Improving a minibinder against a periplasmic heavy metal sensor

The target is a periplasmic heavy metal sensor from Spirochaetia, possibly a single domain of it: MKRFFKNRKILGFMAGLLTLGMLGTNCGRGHWHSQKDPAEMAEKVTDRLADKLDLDESQETETKKLVLEIIESGKELRNHRKDMIGELEKQFASSEFDPASLNQMSEKSEAEFKKFRVTVVQNMGKFHALLTDEQKREAAEYLGEVKERFHR

The starting binder is: SPDERVAELAEELLDLAFDDEAEAEPDYGERVASLADELSEAAEDGSPMSQEIAGFVILVSLLAADLPDSQ

Backbone model:
């Protein structure tokens, strides 16, 4: 039961991880990081995690893979959302409206959201599993500092 | 709308957090923290999804910018 509540109590953290892939529900312009190489972004995040938690070389290599998977999954989600918006624009400019095409794209969009959320949760679990007990405590302290700074 | 402002601030904060040139500037940490504060404040009036987006973007951005630095 306590472990059950632990998963529910990190909703803010999990939802925050979802934002990396959602790329603005109203503004899919991609001005932020969308033009950067995903591998470079994963390296920066991983380097910061390695410094804060004293990750060894093996942990760092695995962490980079996990972070990169999240970033790539978010890029796929963002690209599909851009396609959906483009299709909607095309349909309104047309003399005929094709609801079947939009429904199919909407169903795919929901599936991509779910896939991204699953990737984030699974990779958070894998990251946690590669940490020592001391590193887990350090990670919790960092999250606590962030929470205290922003009341979230 | 509050949700639109959350999306705009989230984009700005991520752009700053991953901007290597800005990172070299002496006021970088203050700029990141200031945007994070604005985003957090805007999210209080936003939908639950916008609040969750704000939380993640703040966390990732502080991590990428190496903040807080154990104050």
């Amino acid at each position: 039961m306590k472990r059950f509540f632990k998963n529910r109590k990190i909703l803010g953290f999990m939802a925050g991880l979802l934002t990396l892939g959602m790329l603005g529900t109203n503004c899919g312009r991609g001005h932020w990081h969308s033009q950067k190489d995903p591998a470079e972004m994963a390296e920066k995040v991983t380097d910061r995690l390695a410094d804060k938690l004293d990750l060894d070389e093996s942990q760092e290599t695995e962490t980079k893979k996990l972070v990169l998977e999240i970033i790539e999954s978010g890029k796929e989600l963002r690209n599909h959302r851009k396609d959906m918006i483009g299709e909607l624009e095309k349909q309104f400019a047309s003399s005929e409206f094709d609801p079947a095409s939009l429904n199919q794209m909407s169903e795919k969009s929901e599936a991509e959201f779910k896939k991204f959320r699953v990737t984030v949760v699974q990779n958070m679990g894998k990251f946690h599993a590669l940490l020592t007990d001391e590193q887990k405590r350090e990670a919790a302290e960092y999250l606590g500092e962030v929470k205290e700074r922003f009341h979230r | 709308s509050p949700d639109e402002r959350v999306a705009e601030l989230a984009e700005e904060l991520l752009d700053l957090a991953f901007d290597d040139e800005a990172e070299a500037e002496p006021d970088y940490g203050e700029r990141v923290a200031s945007l994070a504060d604005e985003l957090s404040e805007a999210a209080e009036d936003g939908s639950p999804m916008s609040q969750e987006i704000a939380g993640f973007v703040i966390l990732v951005s502080l991590l990428a910018a190496d903040l807080p630095d154990s104050q």

All structures and binding outcomes here are computational estimates, and none has been measured.

1. The starting binder is the first reference, the design a mutant has to beat. The edit L63E replaces a leucine in its fourth helix that lies against the target's R48, L49, K52 and Y142, with a backbone hydrogen bond to Y142. There is reason to expect that L63E makes binding much weaker. The mutant cannot be placed reliably on the target. Although basic residues are nearby, the site probably needs a nonpolar side chain, since burying a carboxylate against leucine and tyrosine is costly.

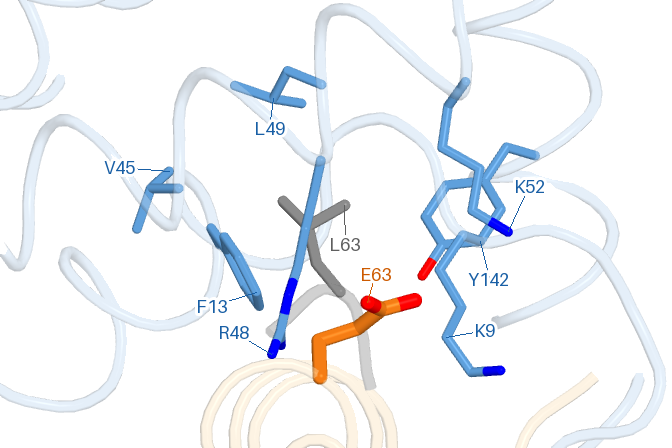
L63E beside the target's R48, L49, K52 and Y142, with the old side chain in gray, the new one in orange and target residues in blue. These views use one predicted model apiece and draw its polar contacts as dashes; the discussion ignores those that don't recur across predictions.

2. V60L lengthens a fourth-helix valine that has no consistent contact with the target. With this edit, the modelled binder appears to bind far more tightly. L60 reaches the target's V45, and as the binder resettles, its L63 trades R48 for V45 and its F56 meets the target's I70. The extra carbon plausibly fills a gap and lets the helix seat against more hydrophobic surface. This mutant becomes the reference.

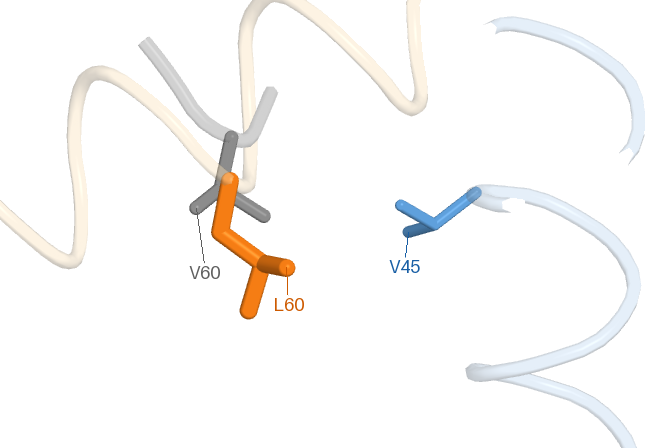
V60L and the target's V45.

3. L62F and L63I alter neighbors on the same helix. L62 touches the target's V146 and F150, while L63 touches its V45, L49, K52 and Y142. Predicted binding with the pair improves. F62 adds the target's R149, and I63 gives up K52 but makes a backbone hydrogen bond to Y142. The binder's Y28 gains a hydrogen bond to the target's K44, though some contacts elsewhere lapse. An aromatic ring may suit the flat surfaces of arginine and phenylalanine, but neither edit can be credited alone. Both are carried forward.

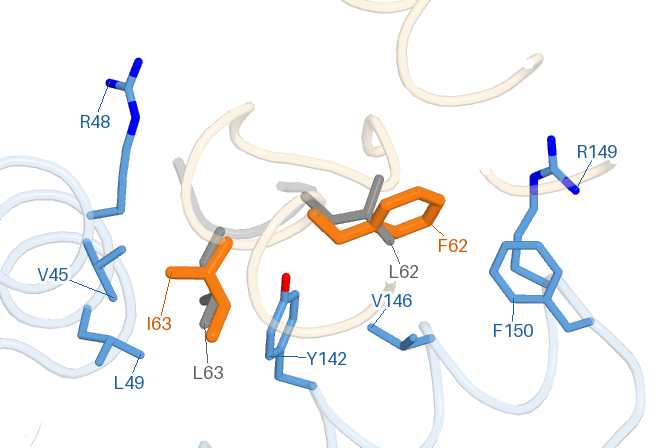
L62F and L63I among the target's V45, L49, Y142, V146, R149 and F150.

4. E11R and E23M replace glutamates in the first and second helices. E11 forms salt bridges with the target's R78 and R81, and E23 with its K44 and R48. Against the reference, this mutant loses heavily on predicted affinity. No dependable complex emerges. One edit puts a positive charge opposite arginines and the other removes the partner of a basic patch, so either could be responsible.

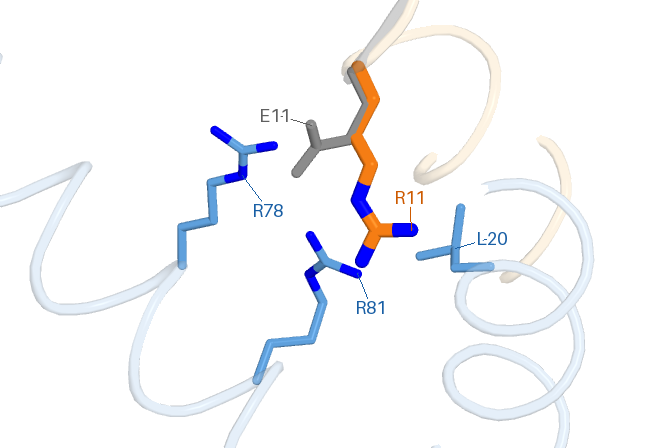
E11R overlaid on the reference's pose, near the target's L20, R78 and R81.

5. The next mutant combines A17N and E52I. The backbone of A17, in the first helix, hydrogen bonds to the target's K44. E52, in the fourth, rests against the target's F113 and pairs with its R117. The prediction for these edits: a much worse binder. Its position on the target is left uncertain. Isoleucine cannot keep the salt bridge, and asparagine is less comfortable in a helix than alanine, but their effects cannot be separated.

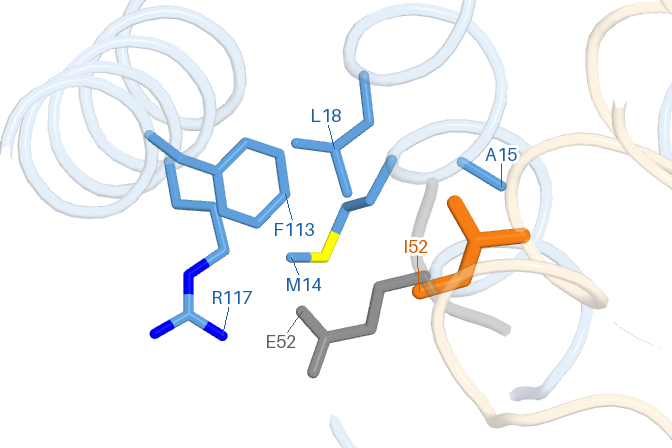
E52I with the target's F113 and R117 among the residues drawn.

6. M49I and F62M fall at opposite ends of the fourth helix. M49 touches the target's F113, and F62 lies across its V146, R149 and F150. There is reason to expect that the two make binding much weaker. I49 meets the target's G16 instead of F113, M62 loses V146, and the hydrogen bond from the binder's Y28 to K44 disappears. Both replacements are hydrophobic, which suggests that shape and reach matter as well as greasiness.

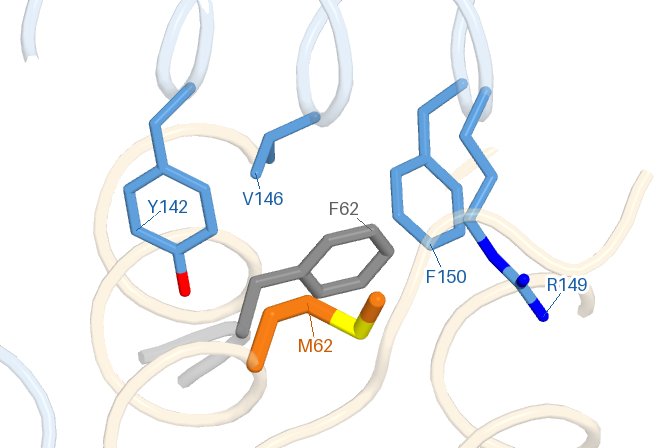
F62M beside the target's Y142, V146, R149 and F150.

7. F18R replaces a first-helix phenylalanine nestled against the target's M41, K44 and V45. With this edit, the binder appears in the model to bind far less tightly. R18 touches the target's K36 and M41 but leaves K44 and V45. The binder's D20 switches its salt bridge from K36 to K44, and its Y28 loses K44. A positive charge among lysines is probably a poor substitute for a ring covering nonpolar surface.

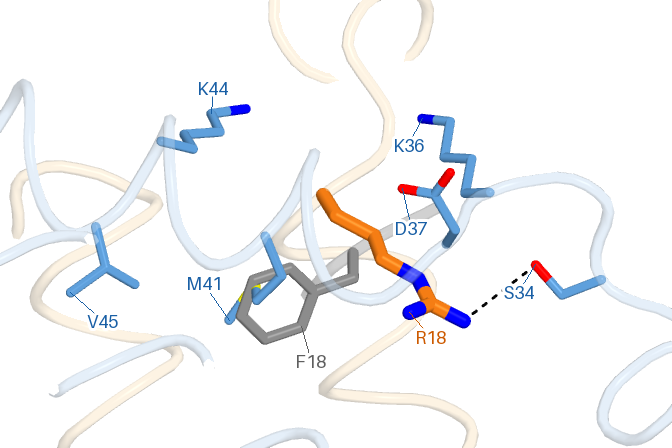
F18R near the target's K36, M41, K44 and V45.

8. D37L removes a third-helix aspartate that pairs with the target's R149. Alongside it, A64E enlarges a fourth-helix alanine that touches the target's K44 and hydrogen bonds to R48 through its backbone. Computed binding with these edits worsens sharply, and the mutant finds no trustworthy placement. Losing the salt bridge is a plausible cause, though a contribution from the larger side chain at 64 cannot be excluded.

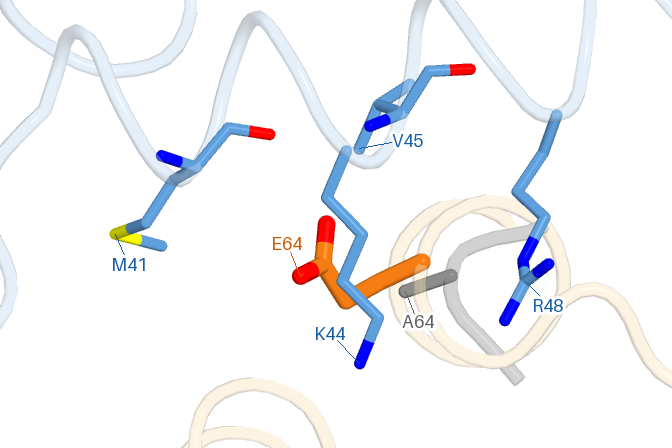
A64E overlaid on the reference's pose, beside the target's M41, K44, V45 and R48.

9. F18E and M49E introduce acids where the binder meets the target's M41, K44 and V45 (through F18) and F113 (through M49). Against the reference, this mutant loses on predicted affinity. E49 stays with F113, but E18 touches only the target's K36, while the binder's L60 picks up M41. Neither acid forms a salt bridge, so there seems to be little compensation for the missing ring.

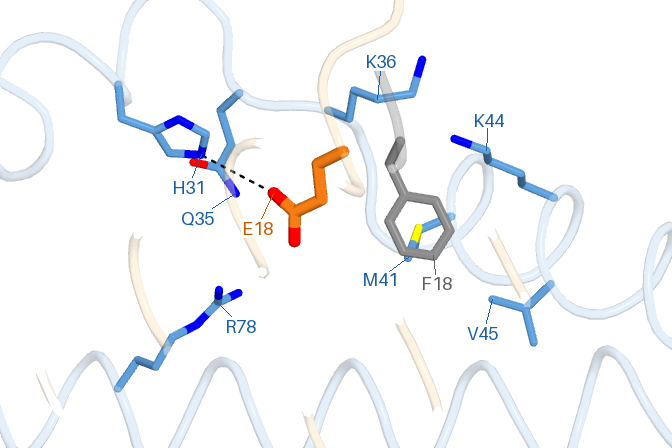
F18E with the target's K36, M41, K44 and V45 among the residues drawn.

10. E52D shortens, by one carbon, the glutamate that touches the target's F113 and pairs with its R117. The expectation for E52D: a worse binder. D52 loses both partners and lies against the target's A15 instead. The binder's F56 moves from I70 to G16, and its L59 gains the target's F13 and V146. Since the charge is unchanged, the result suggests that glutamate's length is needed to reach R117.

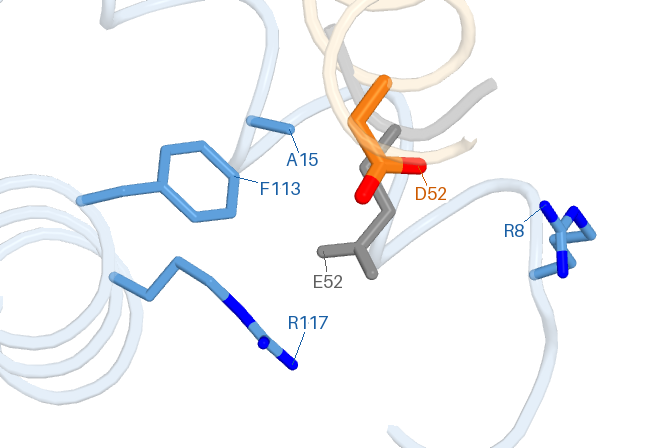
E52D and the target's R8, A15, F113 and R117.

11. This mutant pairs F18E with G55E. F18 covers the target's M41, K44 and V45, whereas G55, in the fourth helix, has no lasting contact. There is reason to expect that the pair makes binding much weaker. E18 retains only M41, and E55 finds no steady partner. Salt bridges from the binder's E11 to R78 and from its D20 to K36 also vanish. Removing the ring again accompanies a loss, although the contacts do not show what G55E contributes.

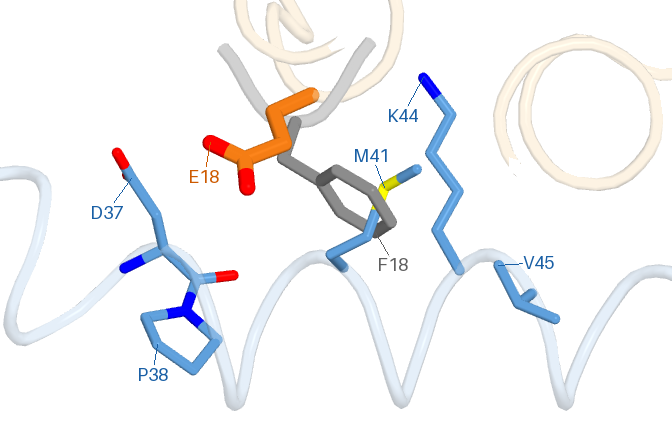
F18E near the target's M41, K44 and V45.

12. S40Y enlarges a third-helix serine that touches the target's F150, and M49Q makes the side chain against the target's F113 polar. With these edits, the binder appears to bind more tightly in the prediction. Y40 stays against F150, and Q49 keeps F113 while adding a hydrogen bond to the target's R81. Tyrosine may cover more of F150, and glutamine offers a polar tip with roughly methionine's reach. Either or both could explain the gain, and both enter the reference.

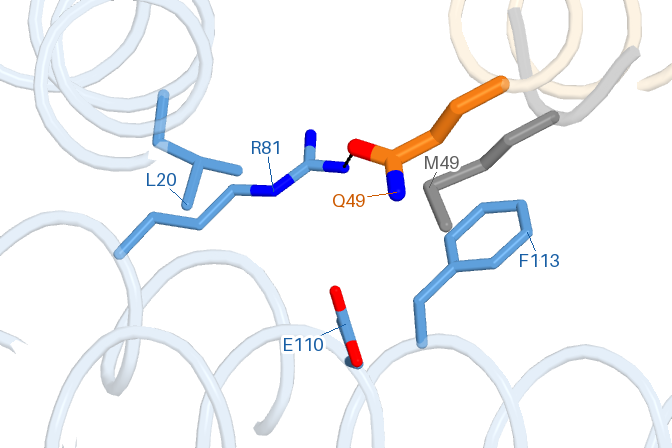
M49Q with the target's L20, R81, E110 and F113.

13. F18L and E52N come together. F18 contacts the target's M41, K44 and V45, and E52 its F113 and R117. Predicted binding with the pair worsens greatly. L18 keeps M41 and meets the target's K36, including through a backbone hydrogen bond, but lets go of K44 and V45. N52 keeps F113 without the salt bridge, and the binder's Y28 loses its hydrogen bond. Leucine may be too small for this patch, though the lost charge at 52 could matter as much.

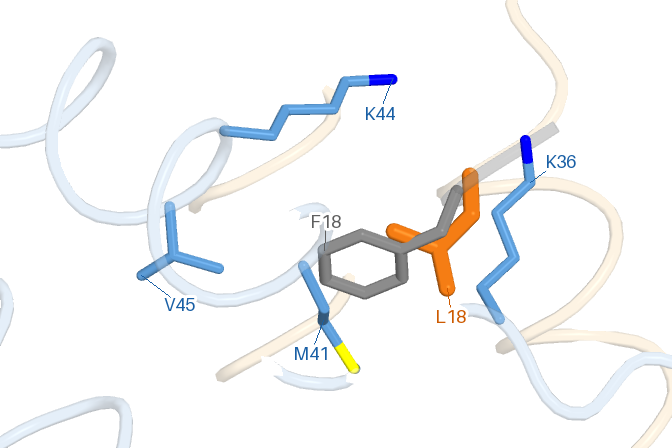
F18L beside the target's K36, M41, K44 and V45.

14. D3G changes a first-helix residue with no regular target contact, and A33V changes a third-helix residue that only grazes the target's R149. Against the reference, this mutant loses on computed affinity. Neither position gains a contact, but the binder shifts, breaking the links from its E11 to R78, D20 to K36 and Y28 to K44, while D20 pairs with K44 instead. The local contacts do not explain this. Glycine and valine both favor helices less than the residues they replace, so the effect may be indirect.

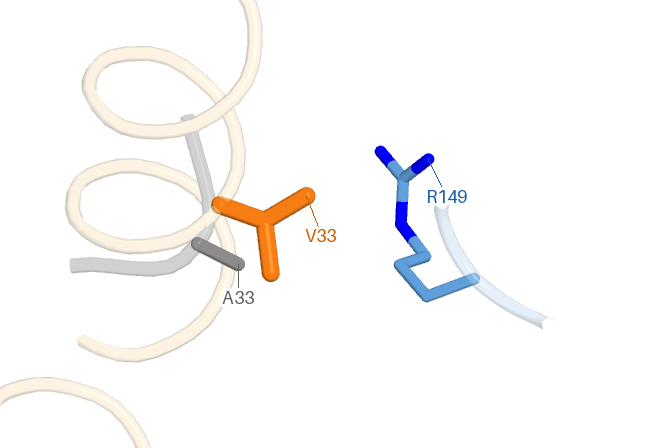
A33V and the target's R149.

15. Q49Y replaces the glutamine that touches the target's F113 and hydrogen bonds to its R81. A64E replaces the alanine beside the target's K44 and R48. The forecast for this pair: a worse binder. Y49 keeps F113 but loses R81. E64 gains a salt bridge to K44, yet the binder's A17 and Y28 lose their hydrogen bonds to that lysine, its E23 loses R48, and its D20 pairs with K44 but nears the target's like-charged E40. Glutamate can therefore fit at 64, but its new bridge may come at the expense of existing interactions.

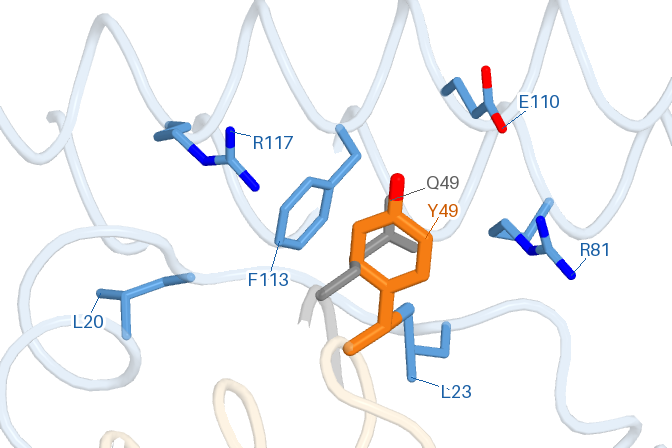
Q49Y with the target's R81, F113 and R117 among the residues drawn.

16. E4D shortens a first-helix glutamate that touches the target's M22, and F62W enlarges the ring against the target's V146, R149 and F150. There is reason to expect that these edits make binding much weaker. No reliable bound arrangement is found. Tryptophan may be too bulky for a site that accommodates phenylalanine, but E4D could share the blame.

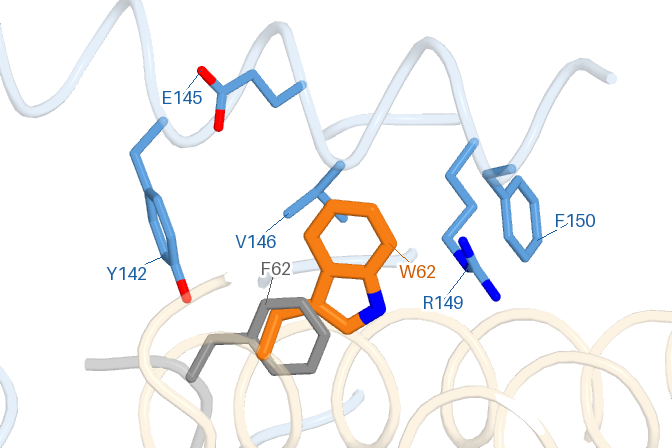
F62W beside the target's Y142, E145, V146, R149 and F150.

17. E11W and D66W each swap an acid for a large aromatic. E11 pairs with the target's R78, and D66, in the loop after the fourth helix, with its K52. With these edits, the modelled binder appears to bind far less tightly, and where it would sit is unclear. Neither tryptophan can form a salt bridge, and added bulk probably cannot replace charge pairing at these sites.

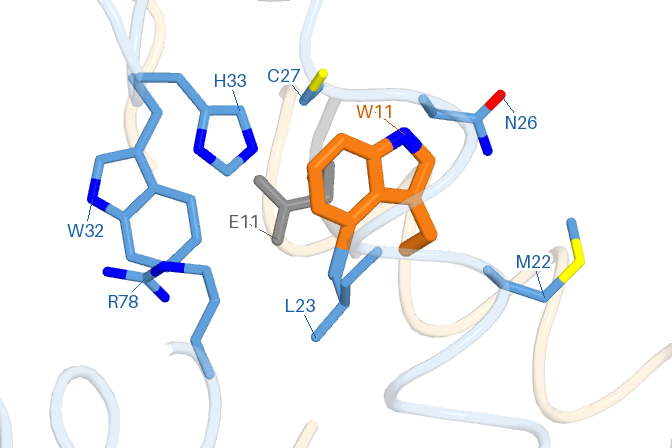
E11W with the target's W32, H33 and R78 among the residues drawn.

The best design overall is the mutant from trial 12, which carries S40Y, M49Q, V60L, L62F and L63I. It is predicted to bind much more strongly than the starting binder, through a confidently modelled interface.

Its sequence is: SPDERVAELAEELLDLAFDDEAEAEPDYGERVASLADELYEAAEDGSPQSQEIAGFVILLSFIAADLPDSQ

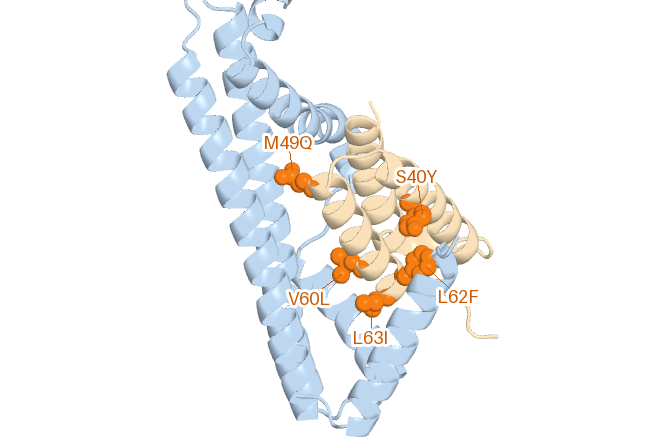
The final complex, with the target in pale blue, the binder in pale orange and side chains that differ from the start as orange spheres.

The predictions favor a binder whose fourth helix presents well-fitted hydrophobic side chains. The clearest evidence is for leucine at 60, against the target's V45, and for a nonpolar residue at 63, against V45, L49 and Y142. Phenylalanine at 18 covers the target's M41, K44 and V45, and every mutant lacking it fares worse. In the best design, the binder's F56 meets I70, F116 and V120, while its F62 and Y40 lie against F150 and its Q49 bridges F113 and R81. The case for those last three rests on paired edits.

Around this core, the predictions favor acids facing the target's basic residues: the binder's E11 with R78, D20 with K36, E23 with K44 and R48, D37 with R149, E52 with R117 and D66 with K52. Among these, only position 52 is tested alone, and there glutamate beats the shorter aspartate. The results argue against putting charge at 18 or 63, trading salt bridges for hydrophobic bulk, and assuming that any large nonpolar residue will serve at 62. Even a new salt bridge, or an edit away from the main contacts, should be judged by what happens to the rest of the interface.